# Substitutions in a nanobody designed against a Psychrobacter enoyl-CoA hydratase

The target was enoyl-CoA hydratase from Psychrobacter, possibly a single domain of it: MTYLAFYIAKQGKALDRIISMIDRSPYSHCELVIKNLGEQRYDCISSSHRDGGLRRKTIHMEPSHWVLIPVMCDIDYAVRWFNRRQNFKYDYLALIRTVIPGFYNPERRLFCSEACADMLELVDPASYGLRKLYKWALDNPAT

The starting design was a 113-residue nanobody: QVQLQESGGGLVQPGGSLRLSCAASGTIISNNLMGWYRQAPGKERELVASINSAGIIYYAESVEGRFTISRDNVKNTLYLQMNSLKPEDTAMYYCRDITTRSWGQGTQVTVSS

All structures and binding effects described here were computed, not measured. Numbering runs sequentially along each chain, and residues are the nanobody's unless assigned to the target.

## The site

The target surface combined strand residues (Ile8 and Trp66 to Pro70), a helical face (Arg131, Tyr134, Lys135, Leu138 and Asp139) and loops including Pro26, Tyr27 and the C-terminal tail.

In the starting model, Leu33 of CDR1 lay against target Ile69 and Leu138. In CDR2, Asn52 hydrogen bonded to target Tyr27, Ile56 covered target Ile8 and Pro26, and Tyr58 rested on the helix. Framework residues Tyr37 and Leu47 also met target Leu138, while Arg96 and Arg101 of CDR3 and framework Trp103 engaged the tail.

Each mutant was made from, and compared with, the baseline: the best design up to that point.

## Arg96Asn, Thr99Pro and Arg101Lys

These CDR3 substitutions were predicted to be severely damaging. Arg96 had hydrogen bonded to the backbone of target Ala142 and Arg101 to that of Thr143, while Thr99 only grazed target Pro70. The mutant could not be placed reliably. Shorter side chains may have failed to reach the tail, or proline may have distorted the loop.

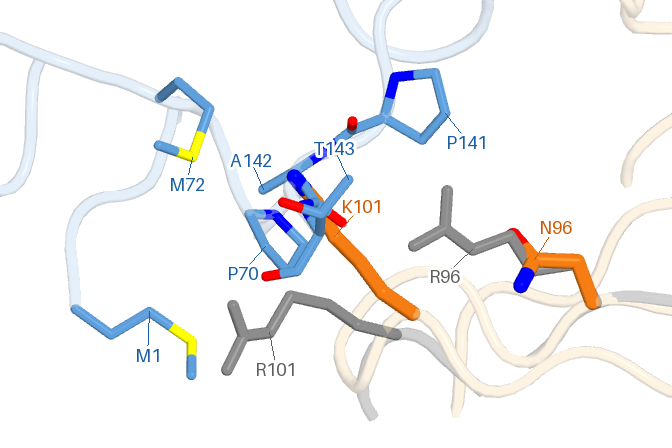
Arg101Lys and Arg96Asn overlaid on the baseline pose near target Pro70 and Pro141 to Thr143, with old side chains gray, new ones orange and target residues blue. Here and below, any dashes link polar atoms that lie close in one sampled model; the text goes by what most predictions agree on, which may be fewer bonds.

## Ile56Thr, Arg96Val and Arg101Tyr

Predicted affinity was far lower for this mutant, and no dependable binding mode emerged. Threonine put a hydroxyl where Ile56 had covered nonpolar target Ile8 and Pro26, and both tail-binding arginines were gone. Any of these changes could have contributed.

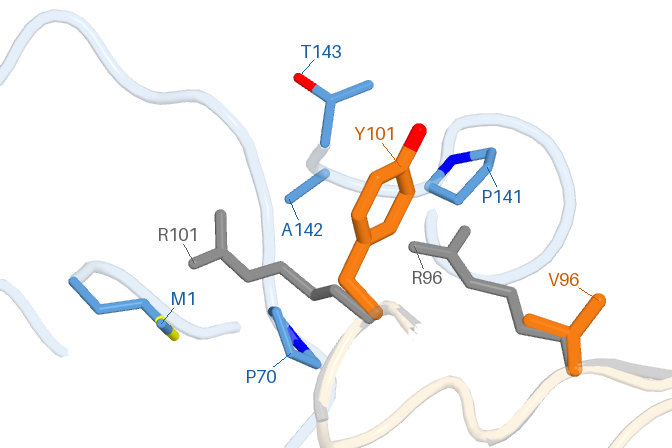
Arg101Tyr and Arg96Val superimposed on the baseline pose beside target Met1, Pro70 and Pro141 to Thr143.

## Ile98Lys, Thr99Leu and Arg101Trp

This combination was also predicted to be highly damaging, leaving the orientation of the nanobody uncertain. Ile98 had sat at the edge of target Ile69, Pro70 and Leu138, where a lysine charge would find little compensation. Rigid tryptophan might also have suited the tail less well than flexible arginine.

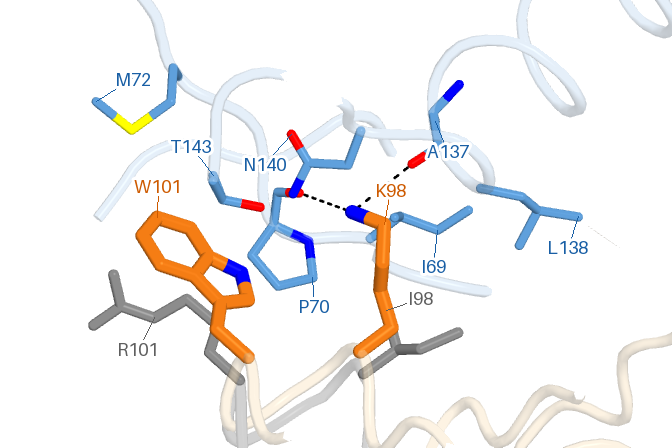
Arg101Trp and Ile98Lys with target Ile69, Pro70, Leu138 and Thr143.

## Tyr58Phe

Predicted affinity was lower with Tyr58Phe. The tyrosine had rested on target Lys135 and Leu138, and the mutant had no well-defined pose. Only a hydroxyl was removed, and no hydrogen bond had been assigned to it, so the contacts did not explain the loss.

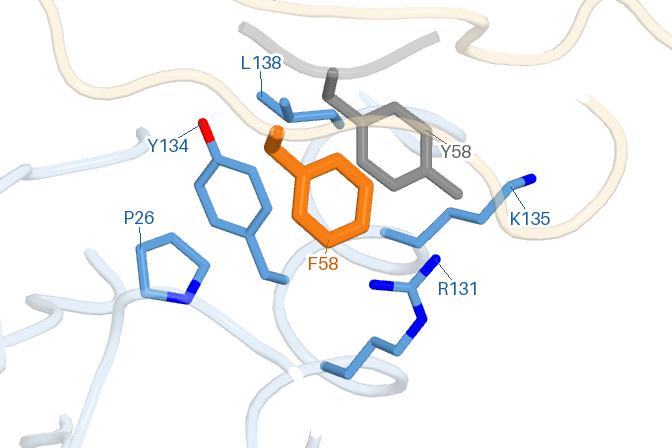
Tyr58Phe near target Arg131, Tyr134, Lys135 and Leu138.

## Ile56Met, Arg96Lys and Arg101Tyr

Much lower affinity was predicted for this mutant, which could not be docked with confidence. Methionine kept position 56 nonpolar and lysine kept position 96 positive, but neither reproduces the original shape. Lysine also lacks the broad hydrogen-bonding group of arginine. Their effects could not be separated from the loss of Arg101.

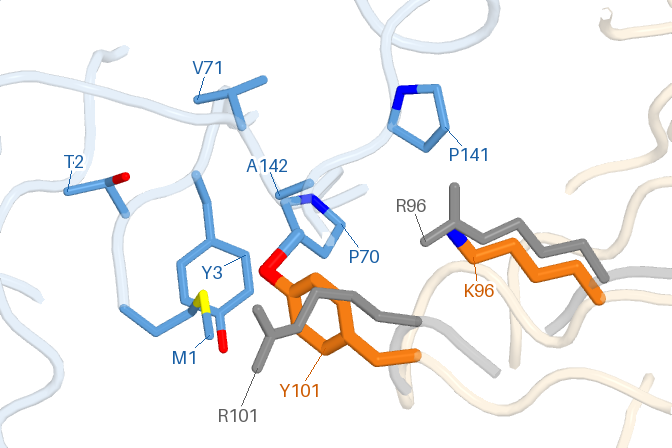
Arg101Tyr and Arg96Lys beside target Met1, Pro70, Pro141 and Ala142.

## Ser50Lys

On its own, Ser50Lys was predicted to be severely damaging. The small CDR2 serine had just brushed target Leu138, and the mutant gave no credible complex. A long, charged side chain probably could not fit beside this hydrophobic patch, so sparse contact need not mean spare room.

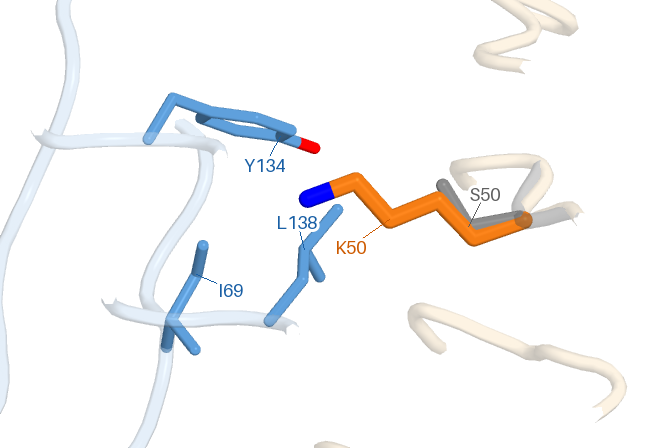
Ser50Lys overlaid on the baseline pose among target Ile69, Tyr134 and Leu138.

## Asn52Leu, Tyr58Leu and Ile98Ser

Together these substitutions lowered predicted affinity. Leu52 kept the contact with target Val67 but could not hydrogen bond to Tyr27, and Ser98 made no persistent contact. The nanobody shifted, and Leu58 met target Arg131 and Tyr134 instead of Lys135 and Leu138. The Leu47 backbone gained a hydrogen bond to target Asp139, but both CDR3 arginines lost hold of target Ala142. The losses apparently outweighed the gains.

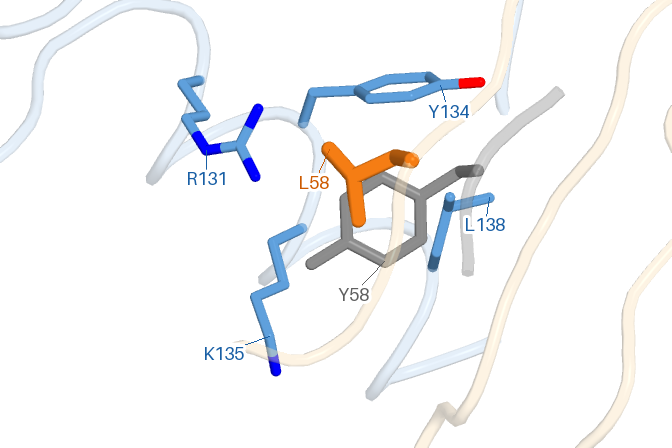
Tyr58Leu with target Arg131, Tyr134, Lys135 and Leu138.

## Tyr58Pro

Proline at position 58 was predicted to be very damaging, and the pose became unreliable. It removed the ring that had covered target Lys135 and Leu138. Lacking a backbone NH, it may also have disturbed the nanobody's own strand.

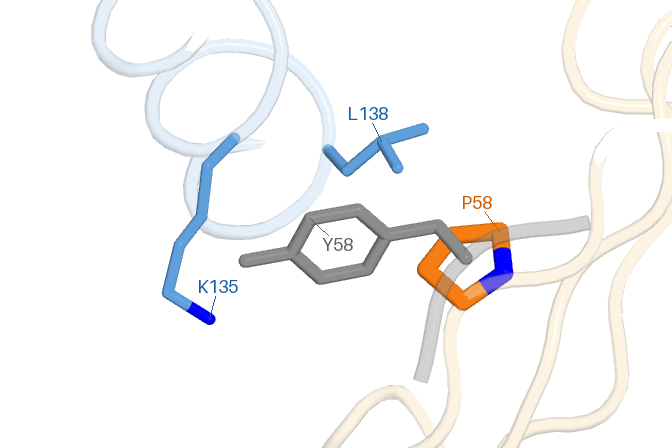
Tyr58Pro beside target Lys135 and Leu138.

## Leu33Asn, Asn52Trp and Tyr58Asn

Predicted affinity fell sharply, and no convincing arrangement was found. Polar asparagines replaced Leu33 and Tyr58, which had both packed against target Leu138, while bulky tryptophan replaced the partner of target Tyr27. Lost hydrophobic contact and crowding were both plausible causes.

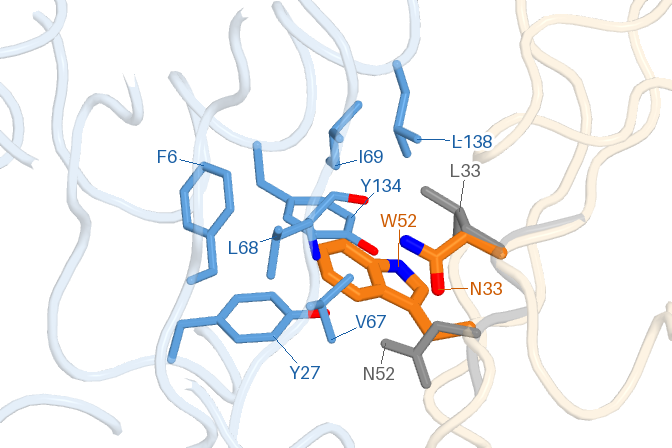
Asn52Trp and Leu33Asn laid onto the baseline pose near target Tyr27, Val67, Ile69 and Leu138.

## Asn31Phe

This CDR1 substitution was predicted to be advantageous, and the mutant became the baseline. Neither asparagine nor phenylalanine made steady contact with the target. Next door, however, Asn32 gained hydrogen bonds to the backbone of target Trp66 and Leu68, and Leu33 now reached target Val67. The benefit therefore seemed indirect, perhaps from better seating of CDR1 along the strand.

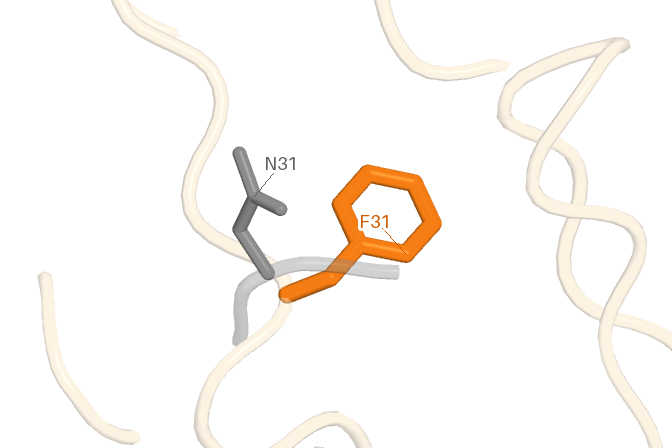
Asn31Phe, with no target residue near enough to be drawn.

## Asn32Thr, Ser50Arg and Ile98Arg

These substitutions were predicted to be strongly damaging, and the model settled on no trustworthy pose. Threonine removed the amide that had just engaged the target strand. The arginines brought bulk and charge near target Leu138, echoing the earlier lysines at both positions.

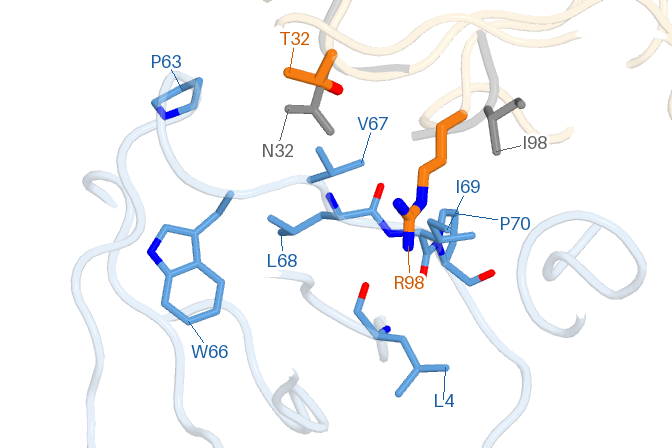
Ile98Arg and Asn32Thr superimposed on the baseline pose along target Trp66 to Pro70.

## Tyr58Phe with Phe31 present

On the new baseline, Tyr58Phe gave far lower predicted affinity. The ring left target Leu138, kept Lys135 and reached Arg131 and Tyr134. Tyr37 gained packing against target Leu138, Ser50 bonded to target Tyr134, and the Leu47 backbone bonded to target Asp139. Meanwhile Asn32 lost its hydrogen bonds to the strand and Asn52 its bond to target Tyr27. Contact with the helix seemed to come at too high a price elsewhere.

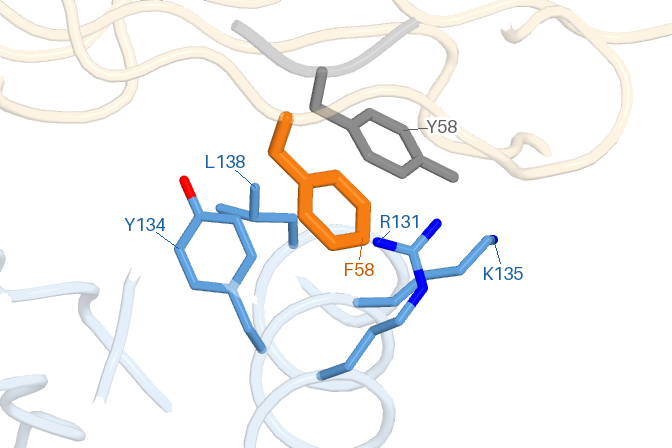
Tyr58Phe against target Arg131, Tyr134, Lys135 and Leu138.

## Ile56Val

Ile56Val was predicted to be tolerated, with about the same affinity, and was not carried forward. In this baseline Ile56 touched target Pro26 and Tyr27, and the shorter valine kept only Pro26. Leu33 lost target Val67, and hydrogen bonds from Tyr37 and Ser53 to the target backbone lapsed. A smaller branched hydrocarbon appeared sufficient here.

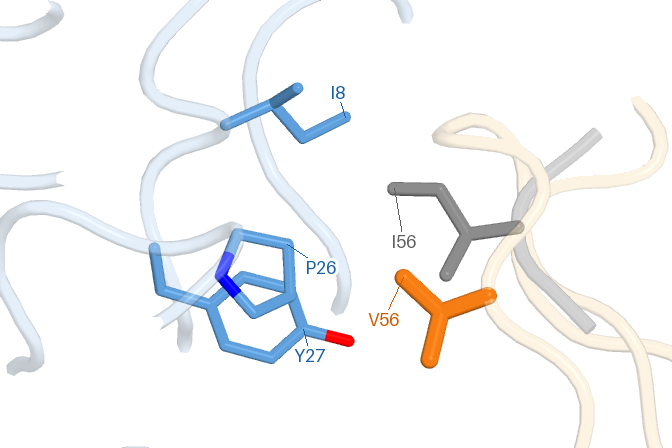
Ile56Val near target Ile8, Pro26 and Tyr27.

## Ile57Thr

Predicted affinity was essentially unchanged by Ile57Thr, so the baseline stood. Neither side chain engaged the target steadily, which probably explains the indifference to polarity. The bond from Tyr37 to the backbone of target Leu138 disappeared without evident cost.

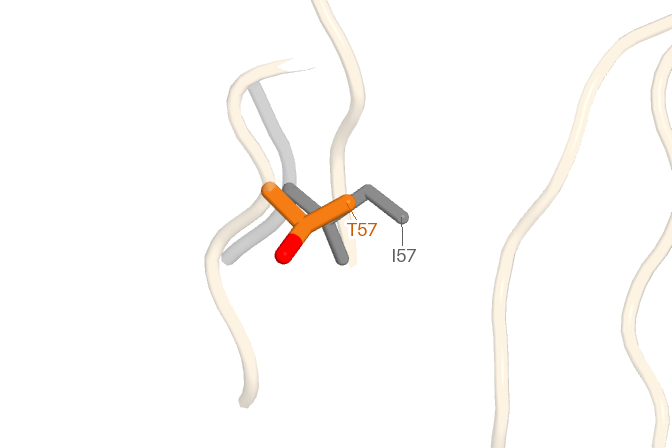
Ile57Thr, with no target residue within drawing range.

## Asn52Leu

Tested alone, Asn52Leu was predicted to be severely damaging. Asparagine had hydrogen bonded to target Tyr27 and lain against Val67, whereas leucine only skimmed target Ile8 and Val67. Ile56 gained target Ile8, but Asn32 lost its strand hydrogen bonds and Leu33 lost target Val67. Since the side chains are similar in size, the amide probably helped position the neighboring loops.

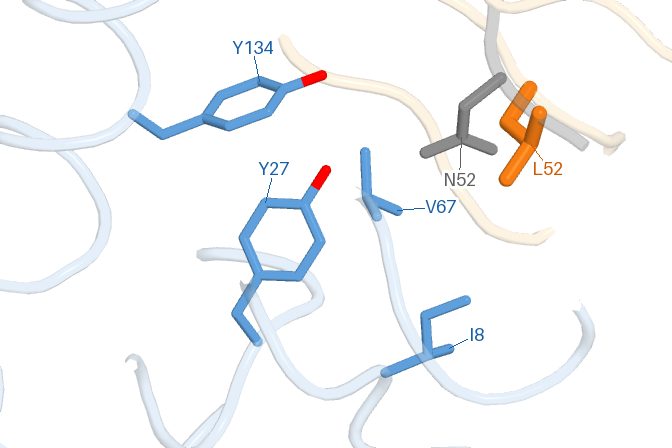
Asn52Leu among target Ile8, Tyr27, Val67 and Tyr134.

## Ile98Val

Lower affinity was predicted for Ile98Val. Both side chains made only glancing contact with target Ile69, Pro70 and Leu138, so the contacts offered no clear explanation.

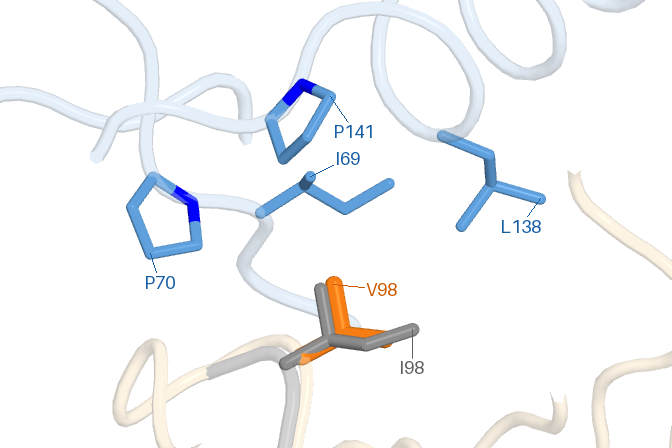
Ile98Val beside target Ile69, Pro70, Leu138 and Pro141.

## Tyr58Phe, Ile98Val and Thr99Asn

This combination was predicted to be advantageous and replaced the baseline. The nanobody shifted. Phe58 again lay on target Arg131, Tyr134 and Lys135, and Val98 now packed properly against target Leu138. Thr99 had hydrogen bonded to the backbone of target Leu68, whereas Asn99 only brushed Leu68 and Pro70.

Asn32 gave up its strand hydrogen bonds and Leu33 lost target Val67. In exchange, Phe31 reached target Leu68, Tyr37 packed against target Leu138, and the Leu47 backbone bonded to target Asp139.

Tyr58Phe and Ile98Val had each been predicted to be damaging on this same baseline, and Thr99Asn was never tested alone. The gain could reflect Asn99 or cooperation among the substitutions in the shifted pose.

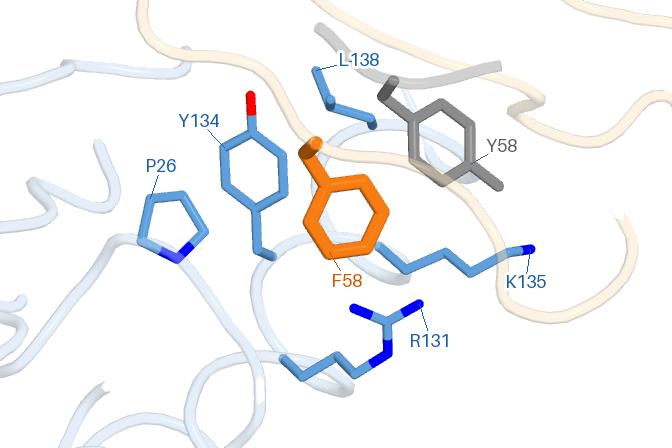
Tyr58Phe with target Pro26, Arg131, Tyr134, Lys135 and Leu138.

## Ile56Val, Thr100Ser and Arg101Gln

Predicted affinity was higher for this mutant, which became the baseline. Val56 kept target Ile8 and Pro26 but not Lys10, and position 100 remained out of steady contact. Gln101 still packed and hydrogen bonded at target Thr143, where arginine had bonded to the backbone. Leu33 regained target Val67. No substitution could be credited individually, but a neutral amide evidently could serve at the tail.

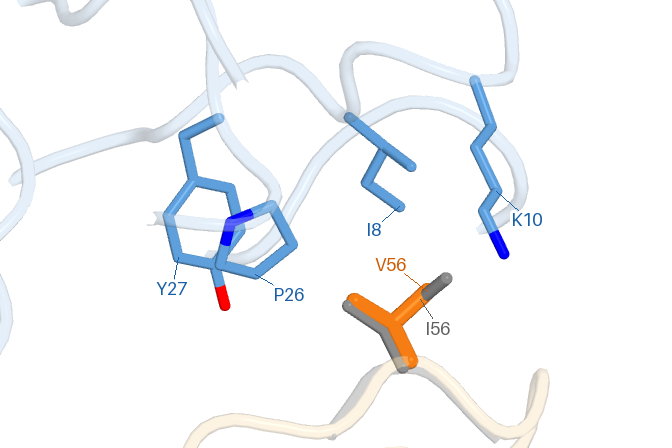
Ile56Val near target Ile8, Lys10, Pro26 and Tyr27.

## The resulting design

That mutant was the best overall, with far higher predicted affinity than the starting design and a confidently modelled interface. It carried Asn31Phe, Ile56Val, Tyr58Phe, Ile98Val, Thr99Asn, Thr100Ser and Arg101Gln.

Its sequence was: QVQLQESGGGLVQPGGSLRLSCAASGTIISFNLMGWYRQAPGKERELVASINSAGVIFYAESVEGRFTISRDNVKNTLYLQMNSLKPEDTAMYYCRDVNSQSWGQGTQVTVSS

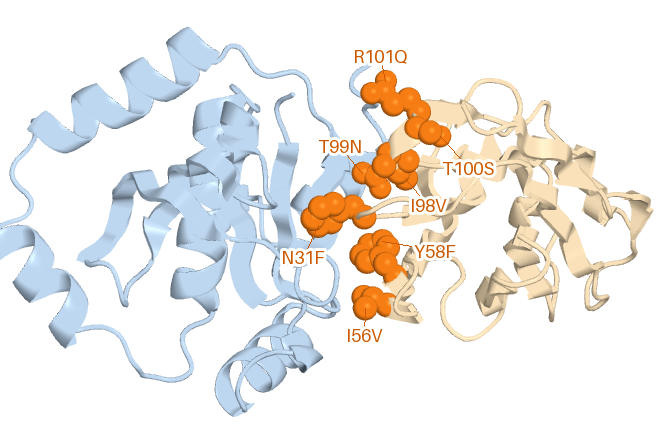
The whole final complex, with the target pale blue, the nanobody pale orange and side chains that differ from the start as orange spheres.

## What this target wants from a binder

The predictions favored a hydrophobic center around target Leu138, supplied by Leu33, Tyr37, Leu47 and Val98. Nonpolar side chains flanked it: Phe31 against target Glu62, Pro63, Trp66 and Leu68, Val56 against target Ile8 and Pro26, and Phe58 along the helix. Phe58 and Val98 were favored only together with Asn99.

Polar contacts completed the final model. Small Ser50 hydrogen bonded to target Tyr134, and Glu61 formed salt bridges with target Arg24 and Arg131. The backbones of Leu47 and Tyr59 bonded to target Asp139 and Arg131, respectively. Arg96 bonded to the backbone of target Leu138, Asn99 to that of target Leu68, and Gln101 to target Thr143.

The predictions argued against lysine at 50, proline at 58 and leucine at 52, although Asn52 was not among the main final contacts. Positive charge at 98, aromatic residues at 101 and replacements of Arg96 also fared badly, but only in combinations, so these are weaker cautions. Above all, the predictions favored judging substitutions in context, since one that was damaging alone could belong to an advantageous set.